Interviewer: The target is a bacterial DUF2442 domain-containing protein: MRIAELHPQSDWVLSIVAEDGRVGIFDVSPYLEYEAFEALRDHEEFMKVSNGGYFIEWECGADLSADTIEARWQVVGEDAERITA

The starting nanobody, numbered sequentially, is: QVQLQESGGGLVQPGSSLRLSCAASGFQSHLYDMHWVRQAPGKGPEWVSSISSFRGETNYATSVKGRFSISRDNPSKTLYLQMNSLRPEDSAVYYCAASLILRDSDGIIELIYRGQGTQVTVSS

Predicted complex (target, then binder):
């Protein structure tokens, strides 16, 4: 999967748009127990994430591959109502 | 497939209690704010209560505050509404809903799922 858009949310959730048009949400909170991700318990550090296309990376040095994200993300289905503000 | 299924409605006398349940499946429901909305015949939908994701903050409509209690159990993917001191004006179809707000470069997107409802009737 190549990531087109990456939007961190306020509660350790990422909104992700893939280049193929899929939209999904990814819960980072299970990773906070690992040493590499411990700094992300600080919400300011969590917000400092960048899109590497085939991976994402935080300023603290934590990273996740796009394939890892795709394996566990919740893809937004067509049966959900979308409201653009 | 996303599913929200309400249960626990029924016919009760004024002053009675009921507990509604909403079973979520097909999505990671713990990431969503959860809501109860009710609709009486011939009326528009009325928001009843909400519980936020992660922080578990609860909010209630003025008409039900102090009588109703919302809760969720994330491991079982179940949302609850404890309804005490029921009144005839509480009679409605009660819907469970899940919502998630996503922010992107173009603004805000709200994702909403809603169940089919369970009937609550309070009659003297």
């Amino acid at each position: 999967m190549r990531i087109a858009e990456l939007h961190p949310q306020s509660d350790w959730v990422l909104s992700i748009v893939a280049e193929d048009g899929r939209v999904g949400i990814f819960d980072v909170s299970p990773y906070l127990e690992y040493e590499a991700f411990e700094a992300l318990r600080d919400h300011e550090e969590f917000m400092k994430v960048s899109n590497g296309g085939y991976f994402i990376e935080w300023e603290c040095g934590a990273d996740l591959s796009a394939d890892t994200i795709e394996a566990r993300w919740q893809v937004v289905g067509e049966d959900a109502e979308r409201i653009t503000a | 497939q996303v599913q929200l299924q309400e249960s626990g409605g029924g016919l009760v006398q004024p002053g009675s209690s009921l507990r509604l349940s909403c079973a979520a499946s097909g999505f990671q429901s713990h990431l969503y704010d959860m809501h109860w909305v009710r609709q009486a015949p011939g009326k528009g939908p009325e928001w009843v209560s909400s519980i936020s994701s992660f922080r578990g903050e609860t909010n209630y409509a003025t008409s039900v505050k102090g009588r109703f209690s919302i809760s969720r159990d994330n491991p079982s993917k179940t949302l609850y509404l404890q309804m005490n001191s029921l009144r005839p004006e509480d009679s409605a179809v009660y819907y469970c809903a899940a919502s998630l707000i996503l922010r992107d470069s173009d603004g805000i997107i709200e994702l909403i799922y809603r169940g089919q409802g369970t009937q609550v009737t309070v009659s003297s």

Every structure and every gain, loss or tie here is computed rather than measured.

What do binder substitutions F27L and L31I do?

Designer: They make a better predicted binder, which becomes the reference for comparison. The starting nanobody has no reliable placement. Now, in CDR1, L27 grazes target Q74 and I31 rests against target V13 and D27. That packing may help seat the loop, though either substitution could be responsible.

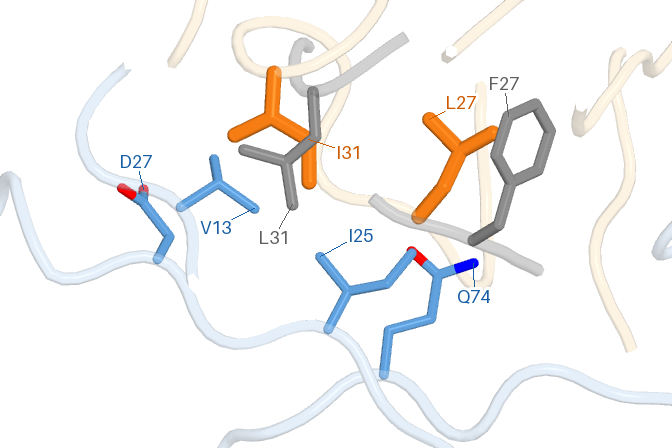
F27L and L31I near target V13, D27 and Q74, with old side chains gray, new ones orange and target residues blue. In every panel, a dashed line is a polar contact in that particular model; the text follows the consensus of the predictions, so the two can differ.

Interviewer: What about I31Y and D106Y?

Designer: The pair is inferior by the score, so the reference stays. I31 lay against target V13 and D27, and CDR3's D106 brushed target R82; now the binder cannot be placed confidently. Tyrosine may be too bulky at 31.

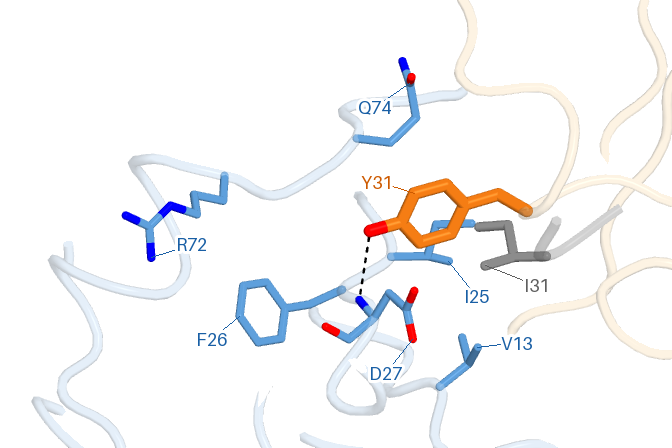
I31Y near target V13, I25 and D27.

Interviewer: And I101V with I108V, in CDR3?

Designer: Predicted binding is essentially unchanged, and neither is kept. Position 101 skims target Q9 either way. Position 108 trades a backbone hydrogen bond with target I83 for light contact with I83 and A85. Isoleucine's extra carbon seems dispensable at both.

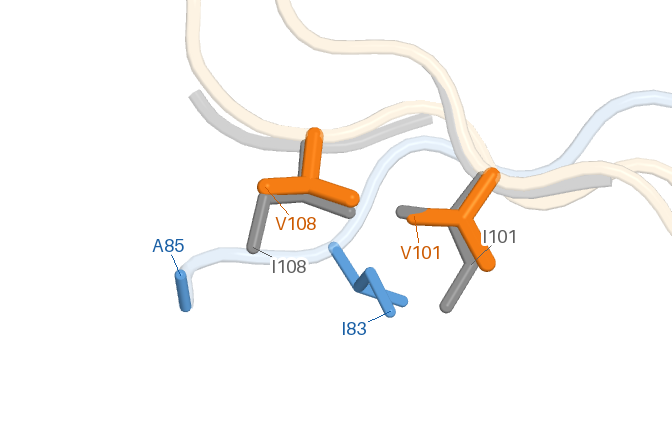
I101V and I108V, with target I83 and A85.

Interviewer: How do S53H and E110H fare?

Designer: They give a poorer predicted binder and are dropped. CDR2's S53 hydrogen-bonded to target D11, while CDR3's E110 paired backbones with target E81 and leaned on I83. The pose becomes uncertain, perhaps because a histidine ring fits badly.

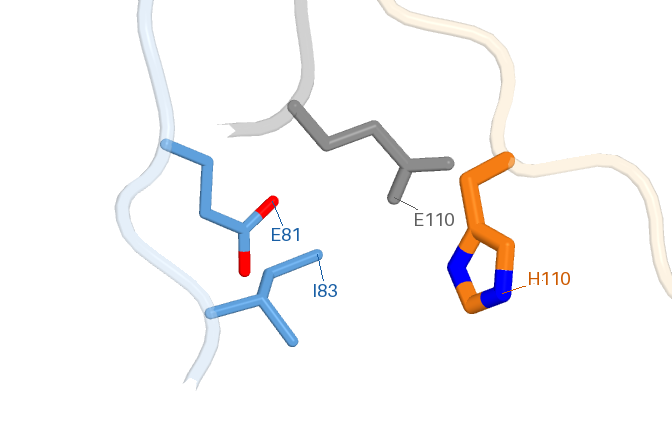
E110H overlaid on the earlier pose, beside target E81 and I83.

Interviewer: What happens with I108L and L111Q?

Designer: They are predicted to weaken binding greatly, so the reference holds. I108 paired backbones with target I83, and L111 nestled against target V76 and A80. No dependable pose remains; polar glutamine plausibly suits that nonpolar patch poorly.

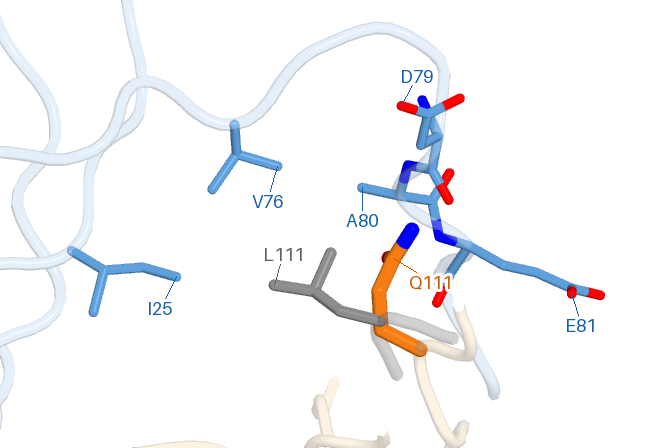
L111Q overlaid on the earlier pose, near target V76 and A80.

Interviewer: And Y32F with L102Y?

Designer: This design is superior by the score and becomes the reference. F32 lies against target Q74, where tyrosine made a hydrogen bond. Y102 keeps leucine's contacts with target Q9 and I25 and adds S15, suggesting that a hydroxyl-bearing ring suits this partly polar surface.

Binder V2, G26 and Q28 gain hydrogen bonds to target D79, Q74 and R72, respectively, while I31 loses target V13 and S53 loses target D11. Neither substitution can take sole credit.

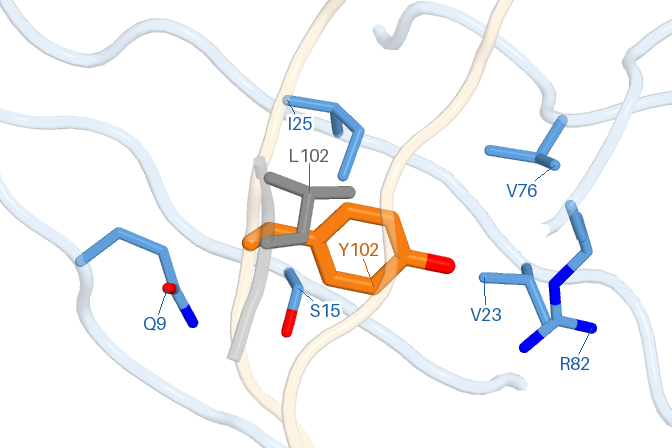
L102Y among target Q9, S15 and I25.

Interviewer: What comes of F32W and S105Q?

Designer: A far poorer predicted binder, which is discarded. F32 met target Q74 and S105 hydrogen-bonded to target E5. Both replacements are larger, so crowding may explain why the placement becomes unreliable.

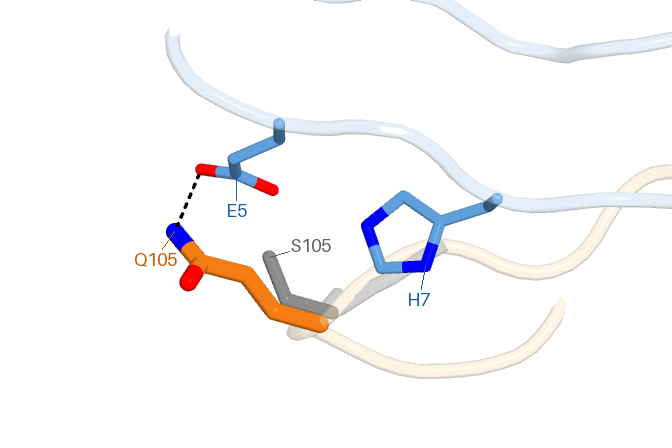
S105Q near target E5 and H7.

Interviewer: How does a round with I31L and R103E go?

Designer: It is predicted to strengthen binding, and both substitutions enter the reference. Position 31 keeps target D27 and exchanges I25 for Q74. Position 103 bonds to target Q9 and S15 through its backbone either way, so those contacts reveal no benefit from reversing the charge.

Binder S105 gains a backbone hydrogen bond to target H7, and L111 gains contact with target A80. Against that, binder V2 loses its bond and D104 approaches the target's similarly charged E5.

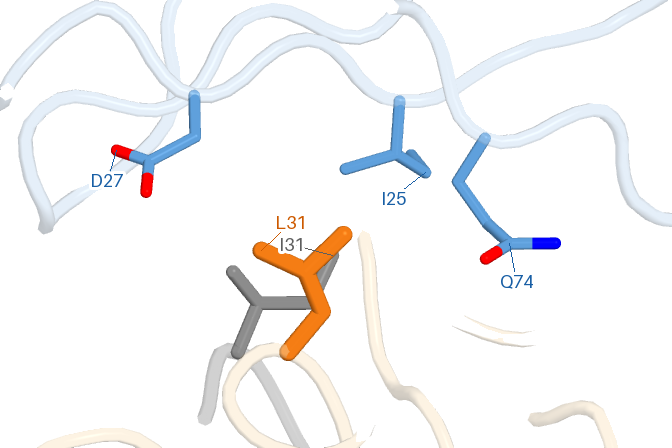
I31L near target I25, D27 and Q74.

Interviewer: What about Y102F with E103R?

Designer: That is far inferior by the score, and neither stays. F102 retains target S15 and I25 and adds Q9 and V23, while R103 preserves the backbone bonds. Binder Y113 loses its hydrogen bond to target G77. The missing hydroxyl or changed charge may matter, but the contacts hardly explain so large a drop.

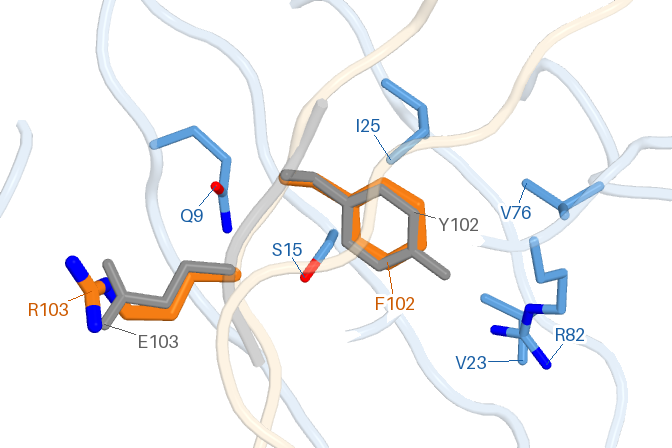
Y102F and E103R near target Q9, S15, V23 and I25.

Interviewer: And I108N with I112R?

Designer: Predicted binding weakens sharply, leaving the reference in place. Position 108 goes from lightly touching target I83 through A85 to contacting R82 and hydrogen-bonding to T84. I112 paired backbones with target E81 and lay against I83; arginine instead bonds to the G77 and E78 backbones and meets A80.

The binder shifts, and its E103 loses the bonds to target Q9 and S15. The new contacts apparently cannot replace the old alignment.

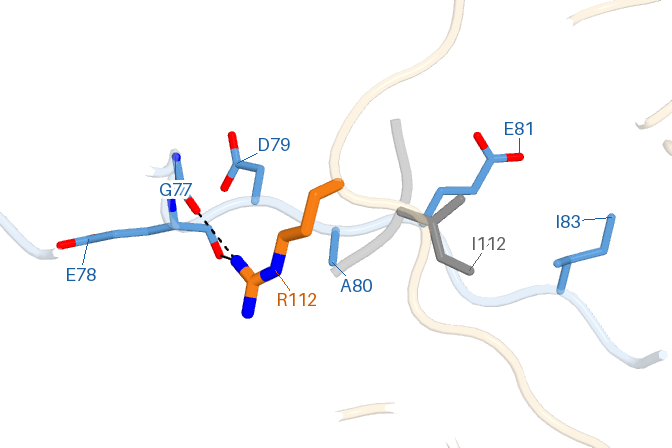
I112R near target G77, E78, E81 and I83.

Interviewer: What do E110W and I112H give?

Designer: A much poorer predicted binder, also dropped. E110 and I112 paired backbones with target I83 and E81, as neighboring strands do. The variant has no convincing placement, possibly because the rings disturb that pairing.

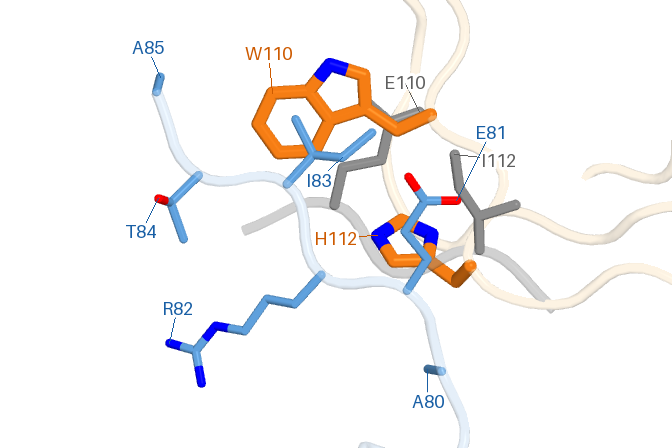
E110W and I112H overlaid on the earlier pose, along target E81 to I83.

Interviewer: How about F54W and I109L?

Designer: By the score they are far inferior, so the reference stands. CDR2's F54 covered target D11, V13 and D27, and I109 sat against target R82. With the pose now uncertain, either the larger ring or the altered branching could be a poor fit.

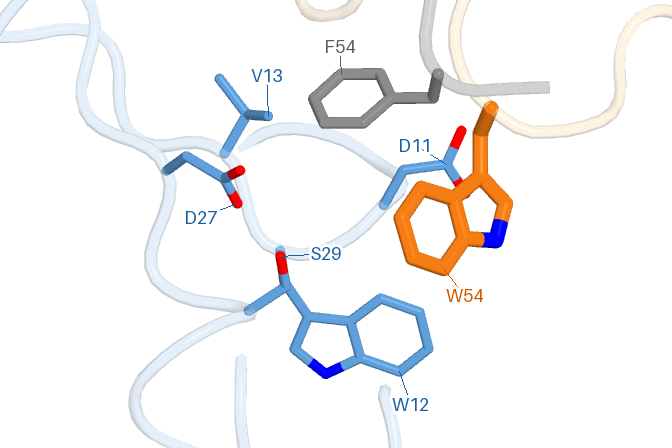
F54W near target D11, V13 and D27.

Interviewer: And L31Y with D104I?

Designer: They are predicted to weaken binding severely and are not kept. L31 contacted target D27 and Q74; D104 rested on target H7, near E5. Despite removing a possible repulsion, the variant lacks a trustworthy pose. Tyrosine at 31 again accompanies a loss, though never on its own.

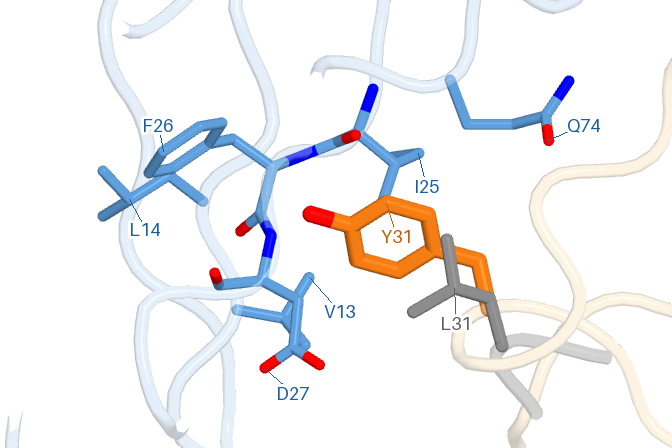
L31Y overlaid on the earlier pose, near target D27 and Q74.

Interviewer: What follows from D104S and E110R?

Designer: The result is much inferior by the score and is set aside. The binder sits differently, with S104 leaving target H7 and finding no steady partner. R110 exchanges backbone pairing with target I83 for a salt bridge to E5, contacting D79 and nearing positively charged R82. Its reversed charge may favor this other arrangement.

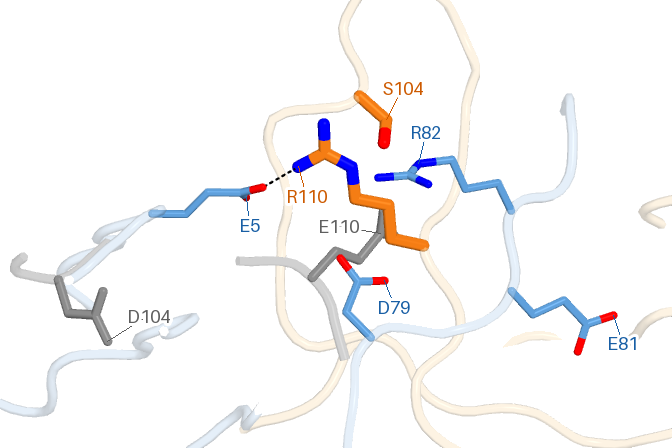
D104S and E110R near target E5, D79 and R82, with the old binder overlaid on the new pose.

Interviewer: What about E103S and S105T?

Designer: They make a far poorer predicted binder, so both go. E103's backbone bonded to target Q9 and S15, and S105 bonded to target E5 and H7. Placement is now doubtful. Threonine's extra methyl might crowd the site, or serine at 103 might loosen the loop.

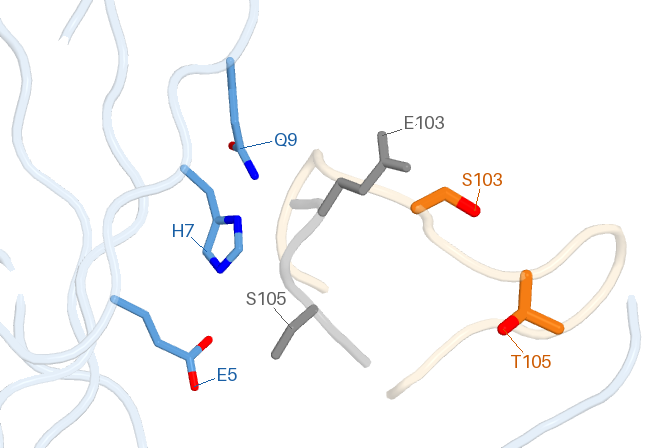
E103S and S105T near target E5, H7 and Q9.

Interviewer: And L27F with Y102L?

Designer: Restoring these starting residues greatly weakens predicted binding, and the reference remains. Position 27 still only grazes target Q74, while 102 keeps target I25 but swaps S15 for Q9. The pose moves, and binder G26, L31 and F32 all lose target Q74. New contacts, including a salt bridge from binder D104 to target R82, apparently fail to compensate.

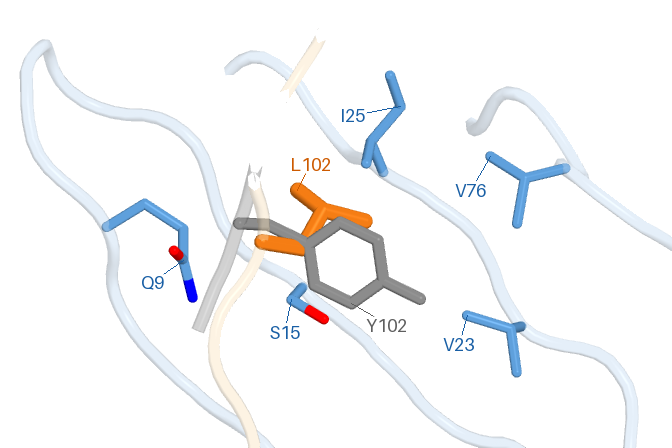
Y102L near target Q9, S15 and I25.

Interviewer: Which design is best overall?

Designer: The one carrying F27L, Y32F, L102Y and R103E, with position 31 back at leucine: QVQLQESGGGLVQPGSSLRLSCAASGLQSHLFDMHWVRQAPGKGPEWVSSISSFRGETNYATSVKGRFSISRDNPSKTLYLQMNSLRPEDSAVYYCAASLIYEDSDGIIELIYRGQGTQVTVSS

It is a far better predicted binder than the start, with moderate confidence in its interface.

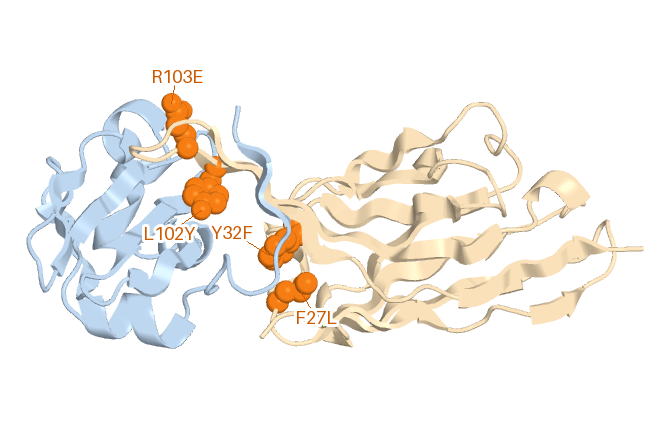
The final complex, with the target pale blue, the binder pale orange and side chains differing from the start as orange spheres.

Interviewer: What does this target want from a binder?

Designer: The predictions favor a CDR3 that pairs its backbone at 110 and 112 with target I83 and E81, supported by hydrophobic I109, L111 and I112 against target V76, A80, R82 and I83. Earlier in that loop, they favor tyrosine at 102 over target S15 and I25, glutamate at 103 with its backbone bonded to target Q9 and S15, and a small serine at 105 beside target E5 and H7. Outside CDR3, they favor L31 and F32 against target Q74, and F54 over target V13.

They disfavor bigger rings at 31, 32 and 54, polar replacements at 111 and 112, and bulky or positive residues at 110, although the paired substitutions make each preference an inference. Above all, they disfavor new salt bridges or hydrogen bonds that come at the cost of the established pose.